The target was a bacterial N-(5'-phosphoribosyl)anthranilate isomerase.

Target sequence: MPSTTAASSGTSTSPRAPRSVRTSSAVRTRVKICGITNPGDARTAVAAGADALGVVLAPSSRQVTIAEAARALADVPPLVARVGVFVNADPAYVAEAVERIGLTYVQFHGDESPEVCAAAPVPVIKAMQVGTAFALEDLEPFGAAVRAFLLDATDPRKRGGTGRTFNWQLLTRNRPDGLHLILAGGLSPQNVAEAIRIARPFAVDVSSGVEEHPGHKDPIKIAAFMAAVRAADEEG

Starting minibinder sequence: GMTLVEQLRDLIEKANDSGESFPEDIAISMRRFLEEIEDPSTSEQHKRRYIESMKMMVEDNSEFRDEKMDEILDVIRKMQ

Predicted complex (target, then binder):
Amino acid sequence: MPSTTAASSGTSTSPRAPRSVRTSSAVRTRVKICGITNPGDARTAVAAGADALGVVLAPSSRQVTIAEAARALADVPPLVARVGVFVNADPAYVAEAVERIGLTYVQFHGDESPEVCAAAPVPVIKAMQVGTAFALEDLEPFGAAVRAFLLDATDPRKRGGTGRTFNWQLLTRNRPDGLHLILAGGLSPQNVAEAIRIARPFAVDVSSGVEEHPGHKDPIKIAAFMAAVRAADEEG
Amino acid sequence: GMTLVEQLRDLIEKANDSGESFPEDIAISMRRFLEEIEDPSTSEQHKRRYIESMKMMVEDNSEFRDEKMDEILDVIRKMQ
């Protein structure tokens, strides 16, 4: 046993970073990378540390067929979430996608009701468009029917994602404890740390902000995005 | 004459063969959607959604817009 003096100086923080990197990070912000269209980008996102990958099964320049999504996600390891994104799809299509792709979540990004969410074959992420009229009370009708809410700051009037972000300060008041919020819409390596610092979400979602062009990811931007998330977590 | 699907497939191949304006990955995606549209088990709702996505793919890649892309868009609109 080292001397009492050596043990004391070593036991608090000497073998670790002082005040250390991990003590304030009891909560790690999770990362969803959406718009995966091919297995190479899926592998890149997993290798970078993404917690969830999304495939778009609704009208979009990033849309994949069920067969393409199954191939793109075929080698995703356990404990990385496989999320299918739908907009007002019929239940049979959702069920087929869940089975053939092996989805662990569905993300409903349209006008799906709480009843539609409750009937889904796997846990649901409900996307909400967050404009100037959005209030956290808008989430209440969904209750236990959803596991998380994705707050999409994309301006629907400007279509196609403008790269603009929502005023995250609006989420800091009246927020129920334990609400799992995923911030989305216009996030990038340049702005995600600020979004995290202000809103402290459960997760962040990124698509075009880490792409070379629609449907094709840029490994350098993915790495930069992940680094910005880690840095923000360490600051908090 | 050629069906709209056949016309669109032909236009995609001509645009892709020119090498200047039509990226290979978009051509692959559009061929895949046409296969889904031709599949008898694909619902009419999903056929319409695939047609909408092909339109978005062309529109969202405006740097490739030329006379060939306009022709492709014209056929897609007739399919809608």

All structures and binding effects described here were predicted by computation, and none was measured at the bench.

Looked at Arg49Asn in the binder first. Predicted call: enhanced binding. In helix 3, Arg49 had rested against target Pro59 and hydrogen-bonded to the backbone of target Val87 and Asn88. Asparagine kept the proline contact and gave up the hydrogen bonds, so the contacts alone did not explain the gain. Possibly the long, positively charged arginine cost more to hold in place than its bonds repaid. Asn49 was carried forward into the parent sequence, the best design so far and the base for the next variant.

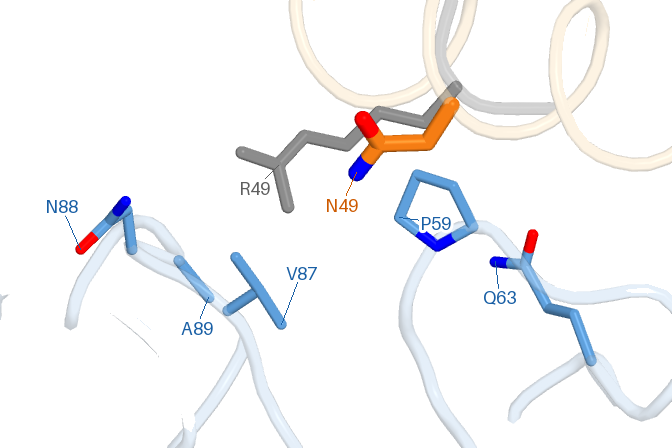
Arg49Asn, with the old side chain in gray, the new one in orange, and target Pro59, Gln63, Val87, Asn88 and Ala89 in blue. Only one of the repeated predictions is pictured each time, with dashes for its possible hydrogen bonds; the text goes by what most predictions agree on, which may be fewer bonds.

Ser53Ala rendered the binder far less potent in the prediction. In the parent sequence, this helix 3 serine lay against target Gln63 and hydrogen-bonded both to it and to the backbone of target Ser60. The alanine variant could not be placed reliably on the target. Since alanine lacks only the hydroxyl, those hydrogen bonds probably anchored the helix to the target loop. Ser53 was kept.

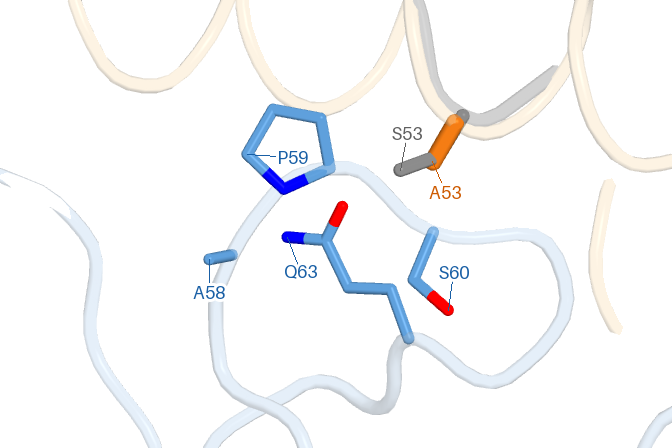
Ser53Ala, shown with target Ala58, Pro59, Ser60 and Gln63.

Asp25Phe, Glu36His and Met57Gln, when placed together in the parent sequence, shifted predicted binding very unfavorably. In binder helix 2, Asp25 had leaned on target His216 and hydrogen-bonded to it, while Glu36 had touched target Thr65. In helix 3, Met57 had met target Ser61. No dependable bound arrangement emerged for the variant. It removed two negative charges and made a hydrophobic contact polar, but the damage could not be assigned to any one substitution. None was retained.

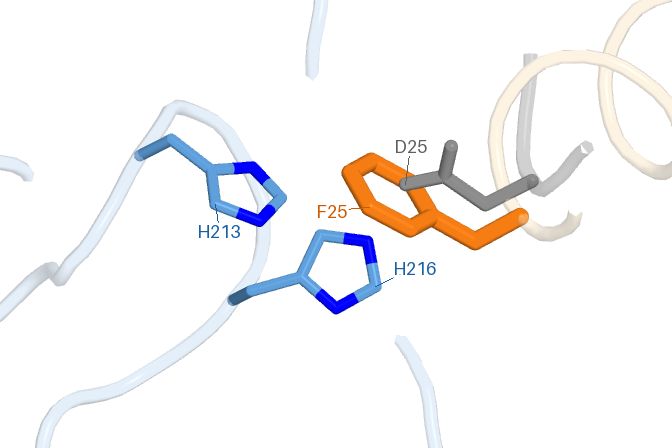
Asp25Phe near target His213 and His216, with the variant laid onto the earlier design's pose.

Variant Met57Ser, modelled against the target, gave a large loss in predicted affinity. Methionine had reached from helix 3 to target Ser61, and with serine there the position of the whole binder became uncertain. A short polar side chain probably could not cover the same surface. The earlier variant containing Gln57 was consistent with a need for nonpolar bulk here, though it had not isolated the position. Met57 stayed.

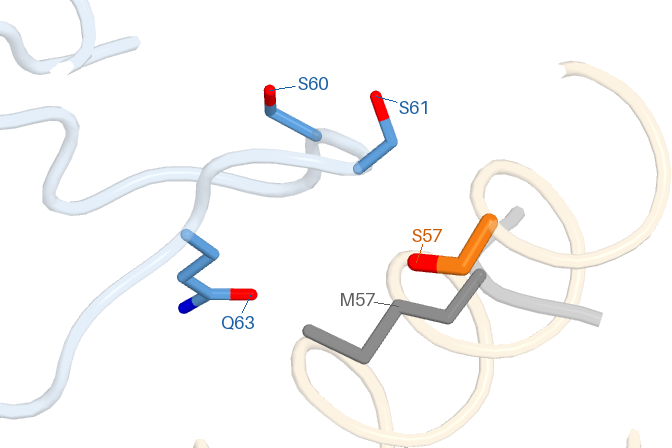
Met57Ser, shown with target Ser60, Ser61 and Gln63.

Looked next at Asn49Gln. Predicted call: essentially no effect on binding. Glutamine sat against target Pro59 just as asparagine had. The two carry the same neutral amide and differ by one methylene, so this helix 3 position appeared to tolerate a little extra length without profiting from it. The parent sequence kept Asn49.

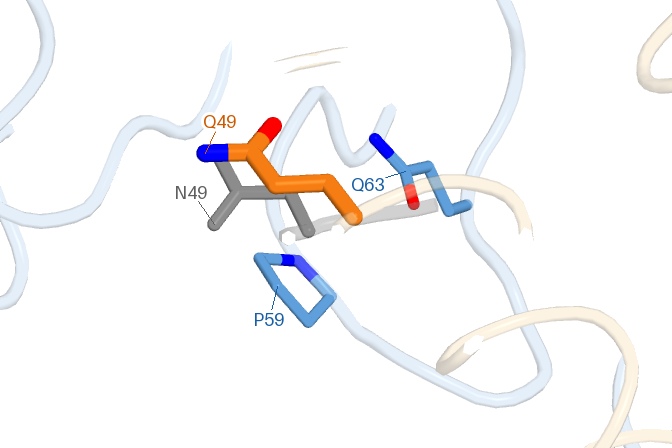
Asn49Gln, shown with target Pro59 and Gln63.

Glu20Arg, Asn49Asp and Met56Leu together rendered the binder more potent, as computed. Binder position 20, in a loop, made no lasting contact with the target before or after its charge was reversed. Asp49 preserved the contact with target Pro59. In helix 3, Met56 had covered target Pro59, Ser60 and Ser61, whereas leucine kept the serines, left the proline and reached target Arg159. Leucine suits a helix and has less flexibility to lose on binding than methionine, which may have helped, but the variant did not separate that from the changes in charge. All three substitutions entered the parent sequence.

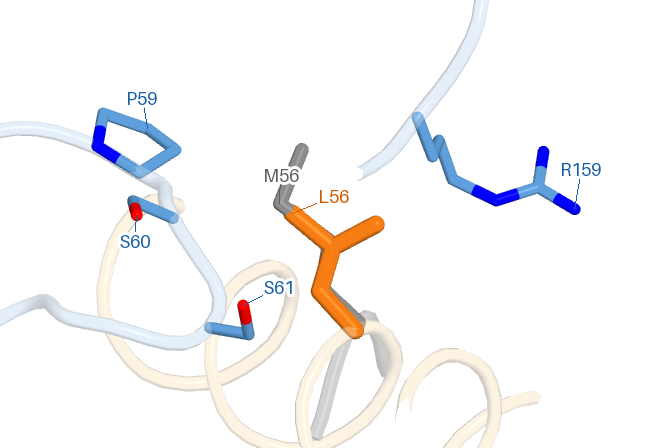
Met56Leu, shown with target Pro59, Ser60, Ser61 and Arg159.

Asp60Ala, when placed in the parent sequence, shifted modelled binding unfavorably. At the end of helix 3, Asp60 had hydrogen-bonded to target Ser61 and nestled against that serine and target Pro214. Alanine retained only the proline contact, and the neighboring binder residue Asn61 lost its own contact with Pro214. The carboxylate probably helped to hold this end of the helix against the target. Asp60 was kept.

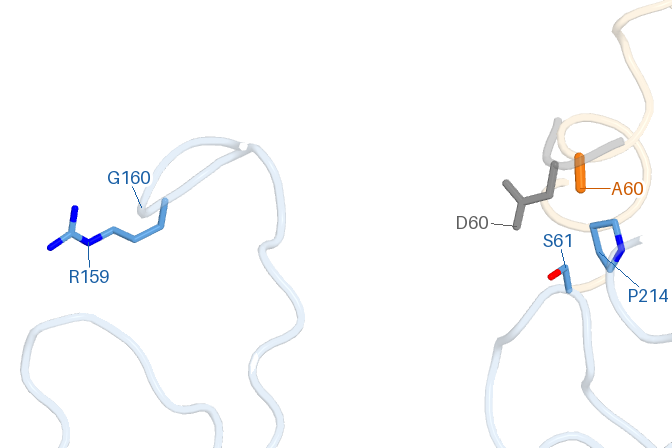
Asp60Ala, shown with target Ser61, Arg159, Gly160 and Pro214.

Variant Leu56Tyr, assessed against the target, showed no clear change in predicted affinity. Tyrosine maintained leucine's contacts with target Ser60, Ser61 and Arg159 and extended to target Pro59 as well. There seemed to be room for an aromatic ring on this part of helix 3, but the wider coverage brought no evident benefit. Leu56 remained in the parent sequence.

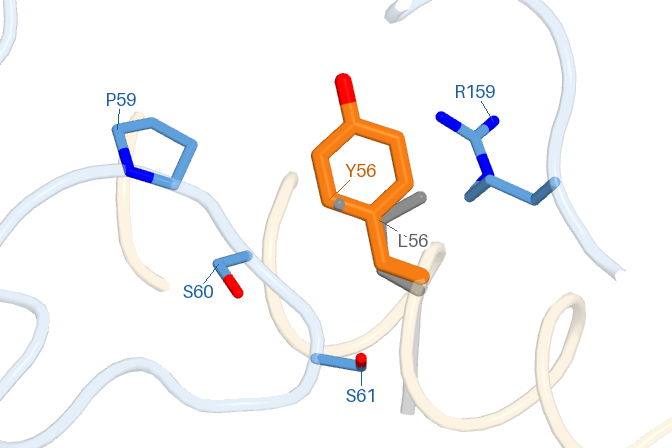
Leu56Tyr, shown with target Pro59, Ser60, Ser61 and Arg159.

Looked at His46Phe. Predicted call: greatly reduced binding. From binder helix 3, histidine had pressed against Tyr93 in a target helix, and phenylalanine did the same, so the contacts left the loss unexplained. The smaller size or the polar ring nitrogens of histidine may have mattered in a way that a plain hydrocarbon ring could not reproduce. His46 stayed.

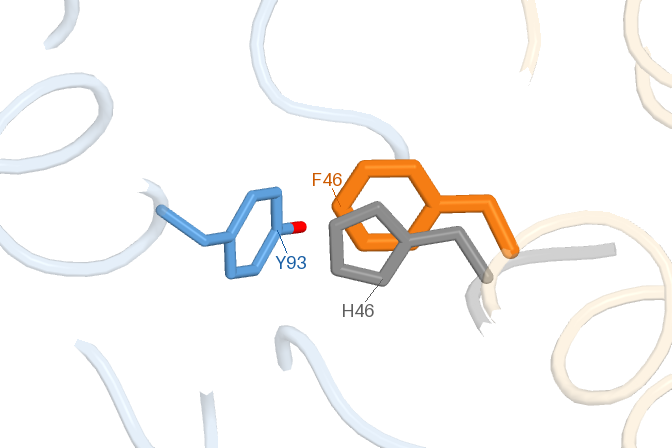
His46Phe, shown with target Tyr93.

Ser29Arg rendered the binder more potent at its target, according to the prediction. The helix 2 serine had only grazed target Glu68. Arginine lay along target Thr37 and hydrogen-bonded to the backbone of target Ser61, and elsewhere binder Phe64 picked up a contact with target His213. No salt bridge to Glu68 appeared, so the gain more likely came from reach, with a long side chain bringing a hydrogen-bond donor to backbone that the serine had not engaged. Arg29 joined the parent sequence.

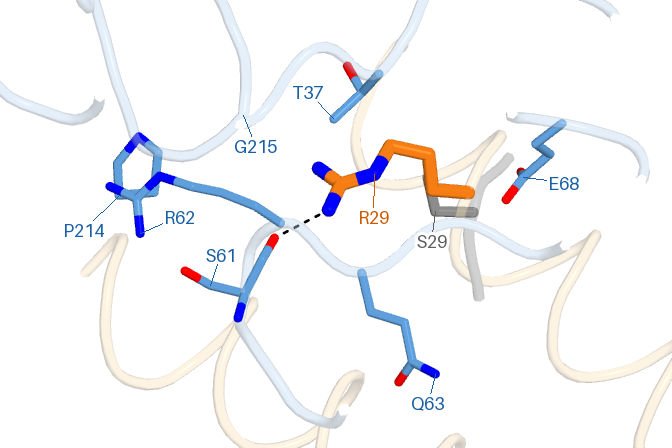
Ser29Arg, shown with target residues including Thr37, Ser61, Arg62, Gln63 and Glu68.

Asp60Leu, introduced into this parent sequence, moved predicted binding in the unfavorable direction. In this background Asp60 formed a salt bridge with target Arg159, besides hydrogen-bonding to target Ser61 and contacting it and Pro214. Leucine made neither polar interaction and merely brushed Ser61 and Pro214. With both a small and a larger nonpolar replacement faring worse, the position appeared to depend on the polar chemistry of aspartate, which was retained.

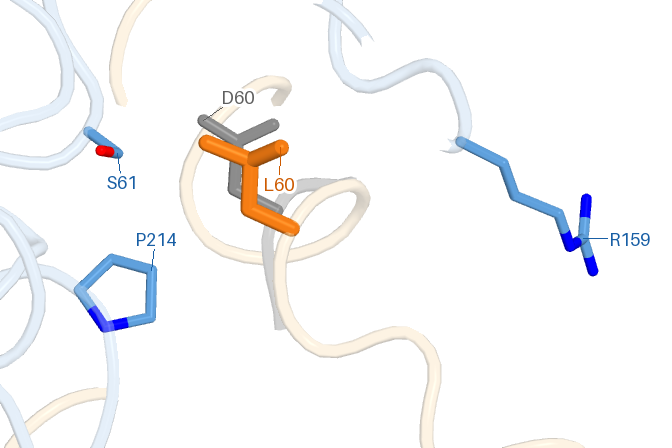
Asp60Leu, shown with target Ser61, Arg159 and Pro214.

The variant combining Asp25Ser, Phe33Met and Asn61Gly, modelled against the target, gave a loss in expected affinity. Binder Asp25, which by now hydrogen-bonded to target His213, became a serine that simply touched target His216. Also in helix 2, Phe33 had spread across target Gln63, Val64 and Thr65, whereas methionine reached only Gln63. In the binder loop after helix 3, glycine kept just a trace of the contact between Asn61 and target Pro214, and binder Phe64 came away from target His213. The lost hydrogen bond, the missing flat ring and a more flexible loop were all plausible causes that could not be told apart. The parent sequence was left unchanged.

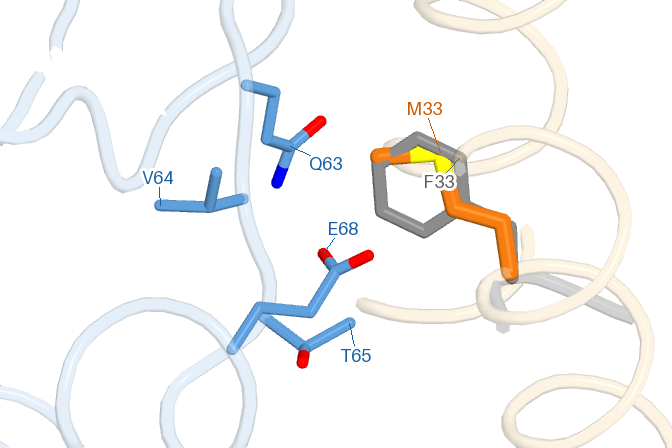
Phe33Met, shown with target Gln63, Val64, Thr65 and Glu68.

Looked at Asn61Leu on its own. Predicted call: binding about the same. The binder's loop asparagine had rested on target Pro214, while leucine only skimmed that proline and target His213. Binder Asp25 gained a close contact with His213 as binder Phe64 lost one. These shifts may have offset each other, or each may have been worth little. Asn61 was kept.

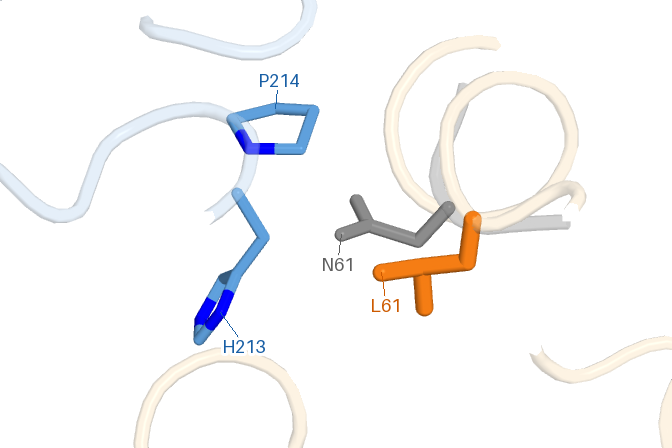
Asn61Leu, shown with target His213 and Pro214.

Phe64Trp rendered the binder neither clearly more nor less potent in the prediction. Phenylalanine had reached from the binder loop to target His213, but the larger tryptophan found no consistent contact with the target. Losing the interaction at no evident cost suggested that it was peripheral. The parent sequence kept Phe64.

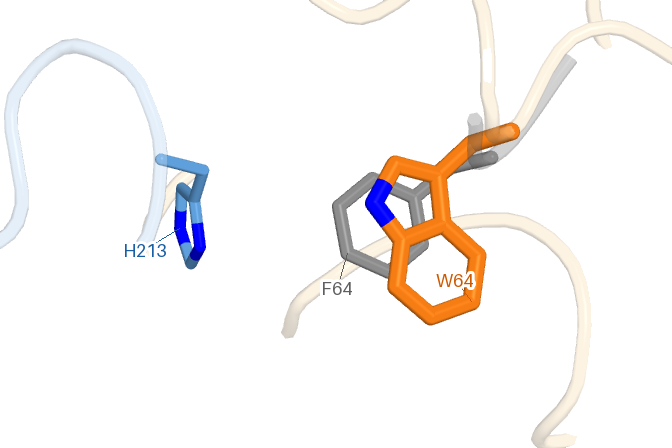
Phe64Trp, shown with target His213.

Phe64Asn, when placed in the parent sequence, left computed binding about where it was. The small polar asparagine also gave up target His213 and settled against nothing else on the target. Two such different replacements behaving alike supported the inference that this loop position contributed little. The substitution was not carried forward.

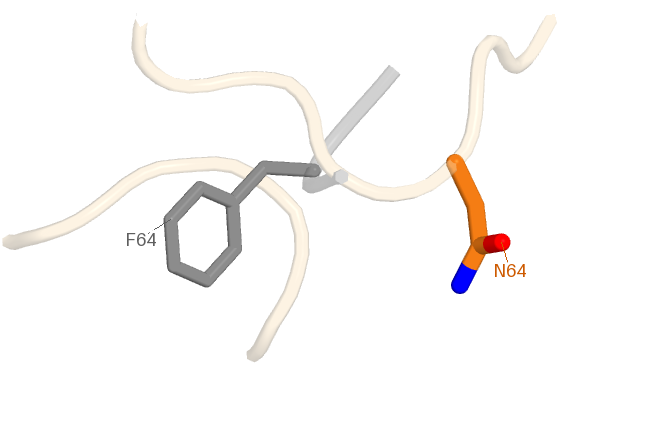
Phe64Asn, with the old binder laid onto the new pose and no target residue close enough to be drawn.

The best design overall was the parent sequence reached with Ser29Arg, which differed from the start by Glu20Arg, Ser29Arg, Arg49Asp and Met56Leu. Its predicted binding ranked far above that of the starting design, and its interface was modelled with confidence.

Final sequence: GMTLVEQLRDLIEKANDSGRSFPEDIAIRMRRFLEEIEDPSTSEQHKRDYIESMKLMVEDNSEFRDEKMDEILDVIRKMQ

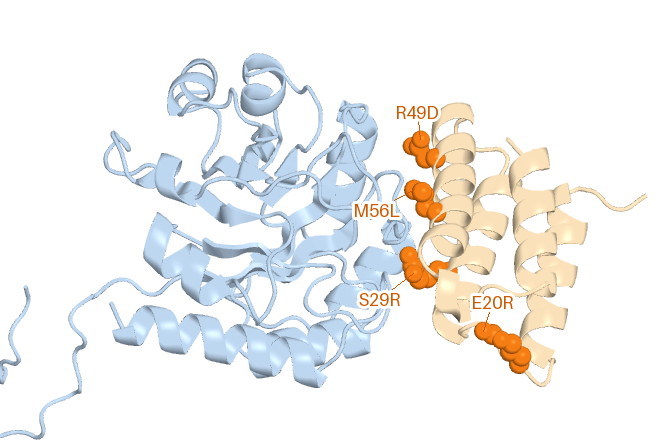
The whole final complex, with the target in pale blue, the binder in pale orange and the side chains that differ from the start as orange spheres.

Taken together, the predictions favored a binder whose helices 2 and 3 held the target loop from Pro59 to Thr65 through well-placed hydrogen bonds with close packing around them. On binder helix 3, they favored the small hydroxyl of Ser53 for target Ser60 and Gln63, the long nonpolar Met57 against target Ser61, the carboxylate of Asp60 for target Ser61 and Arg159, and His46 against target Tyr93. On helix 2, they favored a long hydrogen-bond donor, Arg29, reaching the backbone of target Ser61. Binder Asp25, Phe33 and Glu36 also sat in the interface and seemed prudent to keep, although each was changed only in combination.

The predictions allowed more freedom elsewhere in the binder. Position 49 did better with an amide than with arginine and held aspartate in the best design, position 56 accepted leucine or tyrosine, and loop positions 61 and 64 were indifferent to the single substitutions tried. They disfavored removing the hydroxyl at 53, a short polar residue at 57, nonpolar residues at 60 and phenylalanine at 46.